The binder in this post, an antibody Fv, covers a mostly helical patch on ribonuclease VapC from a Caldilineaceae bacterium. Leucines, isoleucines and tyrosines make up much of that surface, with polar and charged side chains alongside them.

The target sequence: MADSRICVDTDIVVDYLQGKHDAFINAILRFDACITSITLFELESVATLTTRQTQLLYQVYLAVNTLPFDDEAARHTARIMKEHRANERQLGLNDALVAGICVAAQVPLLTRKVRSFRYVEDLQVITPEDLAEI

The starting binder: VH: EVQLVESGGNLVQPGGSLRLSCEVSGFTVSDYFMSWVRQAPGQGLEWLSIINDRDMIEYAESVKDRFTISRPDSKNTLYLQMNSLRAEDTGTYFCARIEKIGRHKKMVWGQGTTVTVSS VL: DIQMTQSPSSLSASVGDRVTITCQASQDVLFFLNWYQQKPGKAPKLLIYGASKLQTGVSSKFSGSGSGTHFTLTISSLQPEDIATYYCQQLFDVPFSFGGGTKVEIK

Folding the sequences together gives this model.
Amino acid sequence: MADSRICVDTDIVVDYLQGKHDAFINAILRFDACITSITLFELESVATLTTRQTQLLYQVYLAVNTLPFDDEAARHTARIMKEHRANERQLGLNDALVAGICVAAQVPLLTRKVRSFRYVEDLQVITPEDLAEI
Amino acid sequence: EVQLVESGGNLVQPGGSLRLSCEVSGFTVSDYFMSWVRQAPGQGLEWLSIINDRDMIEYAESVKDRFTISRPDSKNTLYLQMNSLRAEDTGTYFCARIEKIGRHKKMVWGQGTTVTVSS
Amino acid sequence: DIQMTQSPSSLSASVGDRVTITCQASQDVLFFLNWYQQKPGKAPKLLIYGASKLQTGVSSKFSGSGSGTHFTLTISSLQPEDIATYYCQQLFDVPFSFGGGTKVEIK
Repeated sequence: MADSRICVDTDIVVDYLQGKHDAFINAILRFDACITSITLFELESVATLTTRQTQLLYQVYLAVNTLPFDDEAARHTARIMKEHRANERQLGLNDALVAGICVAAQVPLLTRKVRSFRYVEDLQVITPEDLAEI
Repeated sequence: EVQLVESGGNLVQPGGSLRLSCEVSGFTVSDYFMSWVRQAPGQGLEWLSIINDRDMIEYAESVKDRFTISRPDSKNTLYLQMNSLRAEDTGTYFCARIEKIGRHKKMVWGQGTTVTVSS
Repeated sequence: DIQMTQSPSSLSASVGDRVTITCQASQDVLFFLNWYQQKPGKAPKLLIYGASKLQTGVSSKFSGSGSGTHFTLTISSLQPEDIATYYCQQLFDVPFSFGGGTKVEIK
């Protein structure tokens, strides 16, 4: 039987690197965990990591698959951005890309940034607190 | 079909160098976590090194600074460059791919190649 | 580094016996633990992955259990073809350490 997937946003991975482990550990314990190619880009753009943070990042990459930014993700990202612009609502480019990927893959997003995604109607958002109750 | 075939094992004198190759088929080596494991005669298994799909590399302390794992972009082959070889490096060397199945991990192993470091 | 302590280091049992091998991790490895069978001159063969998942093509006489720091491999009915050395390995954190092995023999 296939495990249910969950997509881990950049903020959750950064928490893990900084010693706040619970959300990421719960995700990999209970789900087939993923990150987006945008999260991959953000993590690899970090200028300095300690030796321990580098080891923890290695564990992250071992534990997750990376969801691609493909044609379907691009179409959903464009739709999401048009909808936000039309309604004068804010969504950063990287967040829009993450949302488009998750919508295309039909995978819920684990993040602390509930307010950032509140207007993305077809994206299921899960918080660390929500994950503890599942 | 996934296959891993190691080669390059040989008899070599202490202080010498040797390069092991792992030719793969059925997958692209750069898409996976690839690892080397060794086994001295009559001894247990020892993990040596890993390279992930983003060229992040880790080594066991016993071989750090002497061994180098690599996978050149132009070839579908994993390498282990072994320098400053010692008698305790004698053993069978296995290439492995780490495969993720859902939330679980497996290792797919090659046949092994034998290295003997002896005067 | 995570240390894997495997016991016993060797055992001798009769054909048909139930055999249990244990593996203890020095730190929590969740369920990221594999079991291997190795016969002399051969590469290790994966038996169990994810602590309890049976590898395709492996006899159901092999079973695995445990999580966290304590794991077991069970052979339900030992046969001559099961003479081998058995290893556990954690795949939670590098270095991906192995247990010291358990050599299984028939009396």

Every structure and outcome here is computed, and none has been measured. Binder residues carry H: or L: for the heavy or light chain, while target residues have no prefix. Numbering runs sequentially along each chain, without an antibody numbering scheme. Each variant is compared with the parent sequence, meaning the best design so far.

What does H:K105R do to complex formation? It is predicted to favour it, and the change is carried forward. This CDR-H3 position rests against L62 as either lysine or arginine, and the positive charge is preserved. Elsewhere, L:D93 loses its salt bridge to R52, so the contacts do not explain the gain.

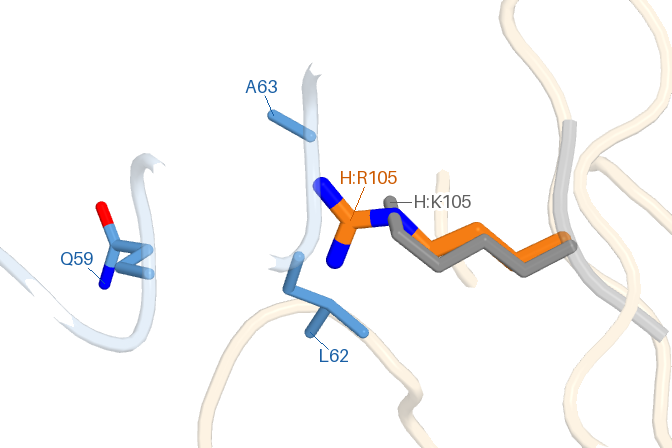
H:K105R beside Q59, L62 and A63, with the old side chain in gray, the new one in orange and target residues in blue. The close-ups each come from a single predicted structure, whose polar contacts are dashed; some don't hold up in repeat predictions, and the text doesn't count them.

Suppose H:R105F is introduced: what happens to binding? It is predicted to weaken sharply, so arginine stays. Phenylalanine still meets L62, but H:R103 loses a backbone hydrogen bond to D3, L:V94 leaves Y58, and L:F92 trades its packing on Q59 for a backbone hydrogen bond. A rigid, neutral ring may fit here less easily than a flexible, charged chain.

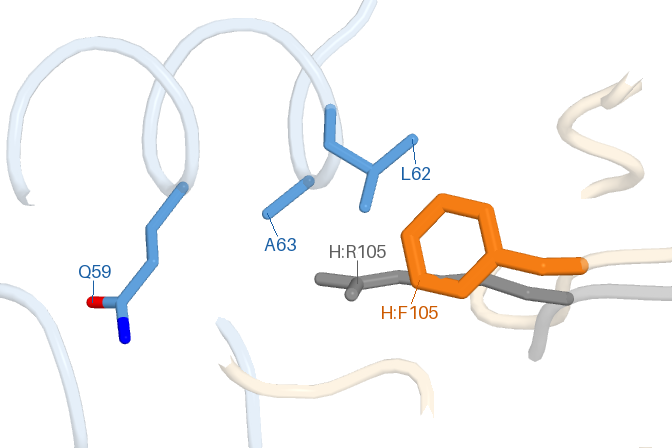
H:R105F with target residues Q59, L62 and A63.

Does L:F96K raise, lower or preserve binding? It lowers predicted binding a great deal and is dropped. The parent's CDR-L3 phenylalanine lies against L62, whereas the variant cannot be placed reliably on the target. Burying a charge beside a leucine is a plausible cause.

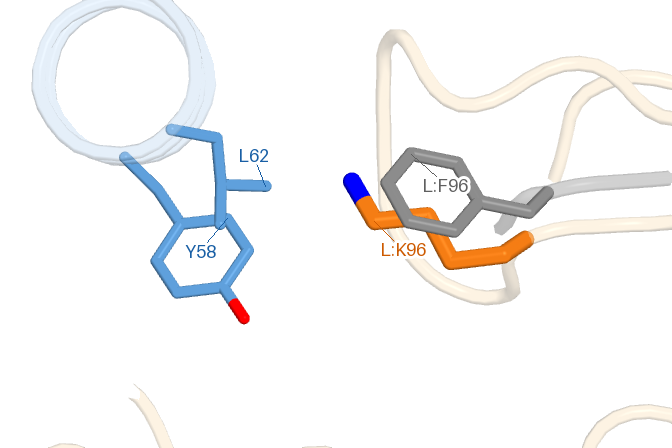
L:F96K next to the target's Y58 and L62.

Is H:R105W a gain, a loss or a wash? A large predicted loss, and the parent sequence stands. Arginine contacts L62, but with tryptophan no dependable binding arrangement emerges. Together with the phenylalanine result, this suggests that aromatic bulk is a poor substitute for a long, positively charged side chain here.

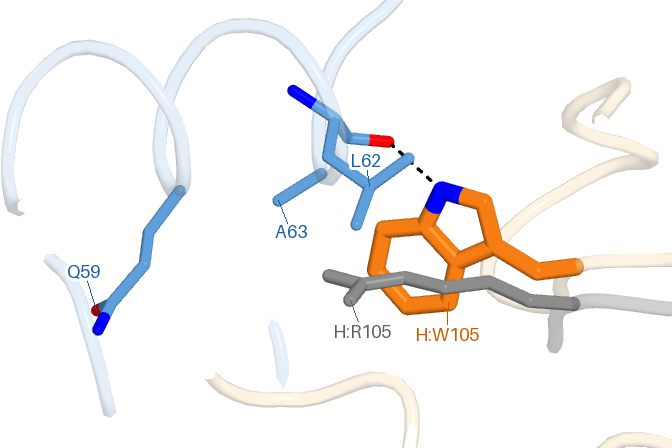
H:R105W near Q59, L62 and A63 of the target.

How does L:F92P affect complex formation? It is predicted to disfavour it strongly and is set aside. The CDR-L3 ring touches I25 and Q59 in the parent, while the variant's position on the target is uncertain. Proline both removes that ring and restricts the backbone, and either effect could be responsible.

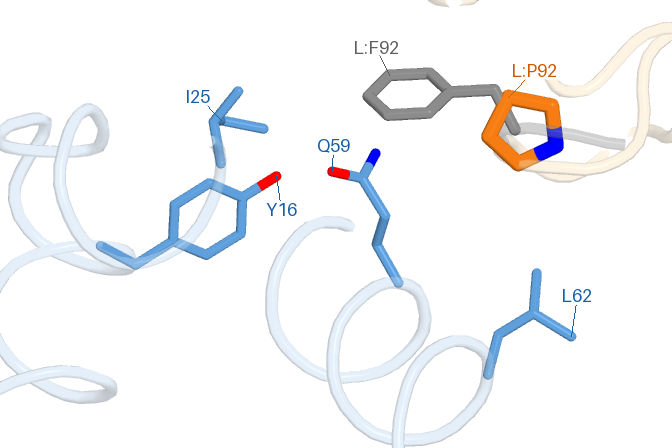
L:F92P laid onto the parent's pose, with target residues Y16, I25, Q59 and L62.

If L:D93S is made, what becomes of binding? Little change is expected, and aspartate is retained. Serine still sits against Q59 but gives up the hydrogen bond to it. That bond seems to add little in this parent, where the aspartate has no salt bridge to R52.

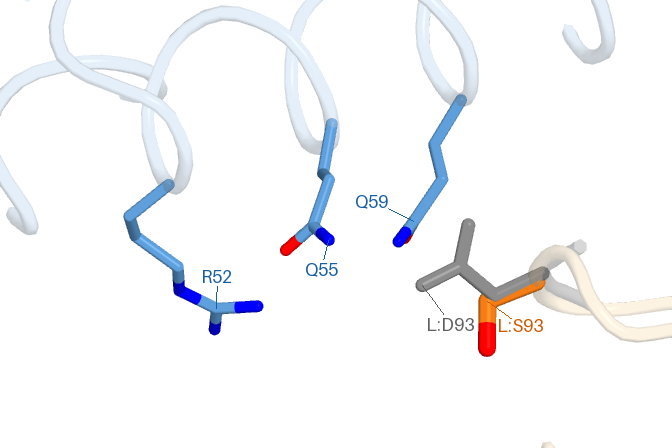
L:D93S among the target's R52, Q55 and Q59.

Will H:F33G strengthen binding, weaken it or leave it alone? Modelled binding weakens greatly, so the change is discarded. This CDR-H1 phenylalanine spans Y58, Y61 and L62, and the glycine version yields no trustworthy complex. Removing the side chain probably leaves that hydrophobic cluster uncovered and may also loosen the loop.

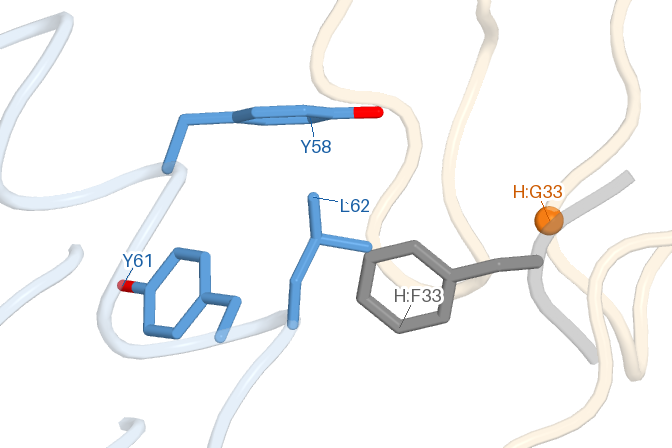
H:F33G facing target residues Y58, Y61 and L62.

A quick check on H:K100Q: gain, loss or wash? A heavy computed loss, so lysine remains. From CDR-H3, it forms a salt bridge with D32 and lies along A63 and V64. Glutamine is shorter and neutral, and no convincing docked structure is found with it. The lost charge, the lost reach or both may matter.

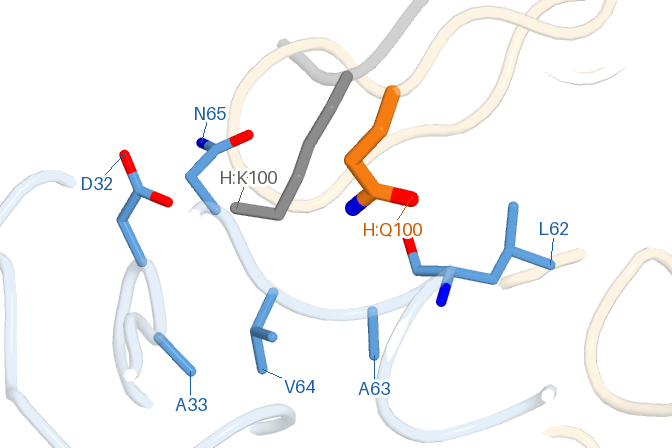
H:K100Q with D32, A33 and the target stretch from L62 to N65.

What is the effect of L:V94I on complex formation? The complex is predicted to be favoured, and this variant becomes the parent sequence. Both side chains contact Y58 from CDR-L3, and H:N52 gains a backbone hydrogen bond to the same tyrosine. Isoleucine keeps valine's branching and adds a carbon, which may give a snugger fit against the ring.

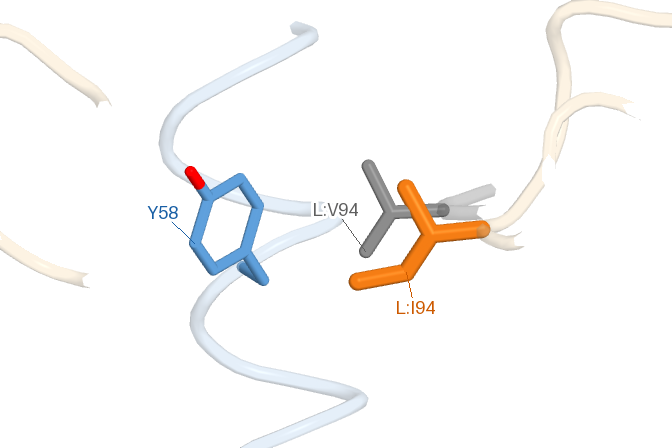
L:V94I beside the target's Y58.

Suppose the binder carries H:R54I: how does binding respond? It is expected to weaken, and the change is left behind. The CDR-H2 arginine touches L40 and Y61 and forms a salt bridge with E44. Isoleucine touches E44 and Y61 but offers the acid no countercharge, a likely reason for the decline. H:R103 also loses its backbone bond to D3, and new contacts from H:R105 to A63 and L:D93 to R52 do not compensate.

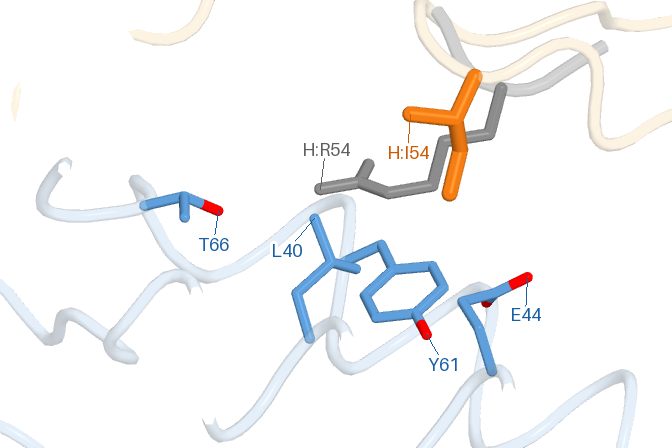
H:R54I with target residues L40, E44, Y61 and T66.

Is binding raised, lowered or preserved by L:S52D? It is predicted to be preserved, and the parent sequence is kept. Neither serine nor aspartate makes lasting contact with the target from this CDR-L2 position, so the added charge presumably has little to act on.

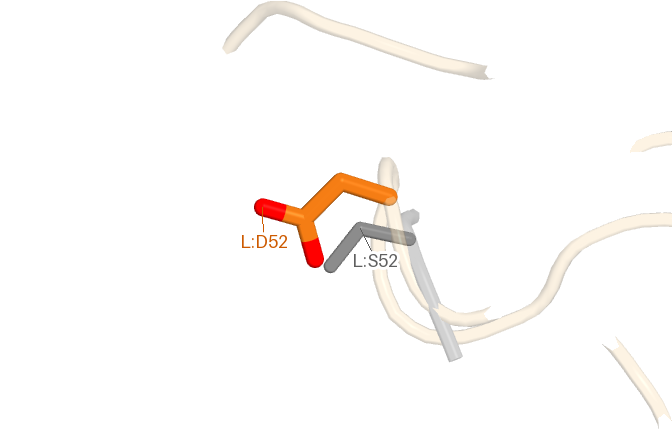
L:S52D, with no target residue close enough to draw.

Does H:F33W come out as a gain, a loss or a wash? A predicted loss, though milder than with glycine, and phenylalanine stays. Tryptophan covers the same Y58, Y61 and L62, but H:N52 loses its backbone hydrogen bond to Y58. The site appears to want a ring of a particular size, and the larger one may nudge its neighbours.

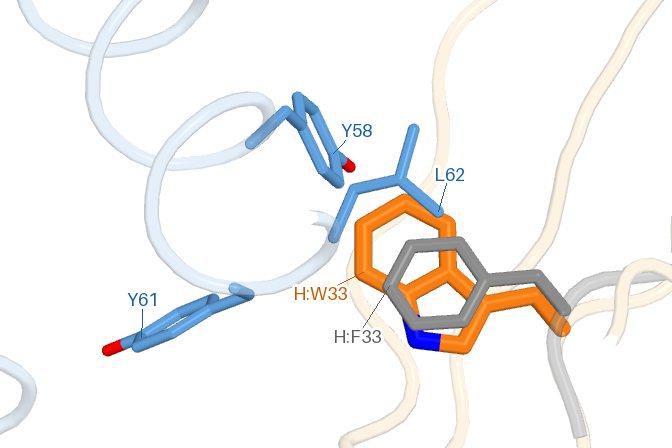
H:F33W against Y58, Y61 and L62 of the target.

How does complex formation fare with H:E58Y? It is predicted to be favoured, and the change joins the parent sequence. The CDR-H2 glutamate rests on the target's Y58, whereas the new tyrosine reaches T51 and Q55 and hydrogen-bonds to Q55. H:R54 gains packing on E44, H:M56 meets L57, and L:D93 recovers its salt bridge to R52, while H:R103 lets go of D3 and F31. A ring tipped with a hydroxyl may suit this polar stretch of helix by packing and bonding at once.

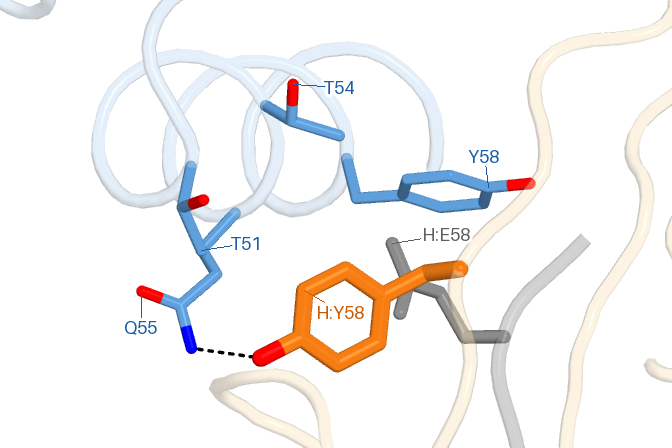
H:E58Y near the target's T51, T54, Q55 and Y58.

What would happen to binding with L:F96L? Hardly any change is predicted, so it is not adopted. Leucine only grazes L62, which phenylalanine packs against. Other contacts shift in both directions: H:K100 gains a salt bridge to D32, for example, while H:Y58 loses its hydrogen bond to Q55. Given the lysine result, being hydrophobic seems to matter more here than being aromatic.

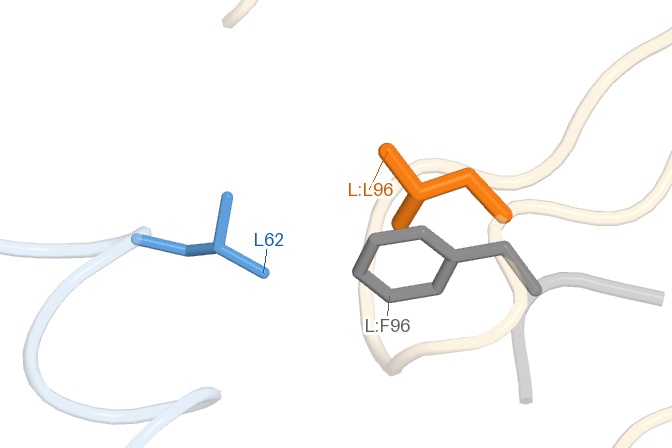
L:F96L beside target residue L62.

Does L:D93N increase, reduce or maintain binding? It reduces computed binding and is rejected. Aspartate pairs with R52 and hydrogen-bonds to Q59, but neutral asparagine merely brushes Q55, L56 and Q59. L:F32 also leaves I28, although new hydrogen bonds form elsewhere to Q55 and Q59. The lost salt bridge may explain the drop, since the tolerated serine was tried in a parent that already lacked it.

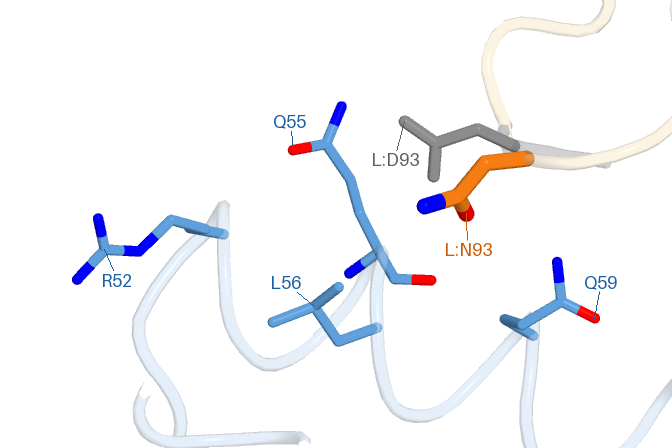
L:D93N with R52, Q55, L56 and Q59 of the target.

The best design overall is H:K105R + L:V94I + H:E58Y. It is predicted to bind far better than the starting binder, and its interface is modelled with confidence.

Its sequence: VH: EVQLVESGGNLVQPGGSLRLSCEVSGFTVSDYFMSWVRQAPGQGLEWLSIINDRDMIYYAESVKDRFTISRPDSKNTLYLQMNSLRAEDTGTYFCARIEKIGRHRKMVWGQGTTVTVSS VL: DIQMTQSPSSLSASVGDRVTITCQASQDVLFFLNWYQQKPGKAPKLLIYGASKLQTGVSSKFSGSGSGTHFTLTISSLQPEDIATYYCQQLFDIPFSFGGGTKVEIK

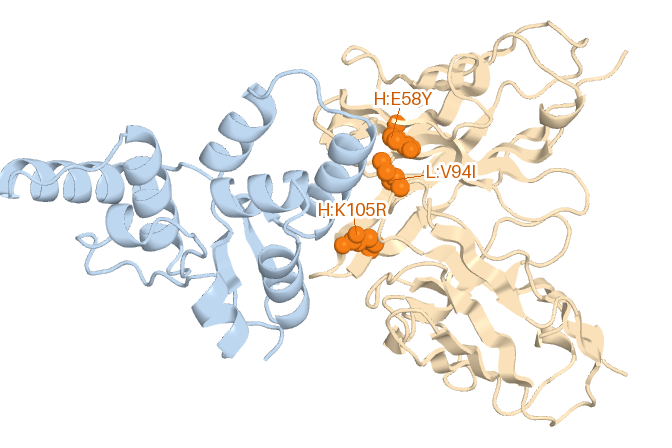
The whole final complex, with the target in pale blue, the binder in pale orange and the side chains that differ from the start as orange spheres.

For this target, the predictions favour well-fitted hydrophobic cover over Y58, Y61 and L62. That means phenylalanine at H:33, isoleucine over valine at L:94, and phenylalanine or leucine at L:96, with L:F92 extending the cover to I25 and Q59.

Around that core, they favour complementary polar groups: arginine at H:54 facing E44, tyrosine at H:58 reaching T51 and Q55, and aspartate at L:93 when it can pair with R52. CDR-H3 does best with long, positive side chains, namely arginine at H:105 and lysine at H:100, which in the final model bonds to the backbone of Y61 and V64.

The changes to avoid, on these predictions, are aromatic rings at H:105, lysine at L:96, proline at L:92, glycine or tryptophan at H:33, and the neutral replacements tried at H:54 and H:100.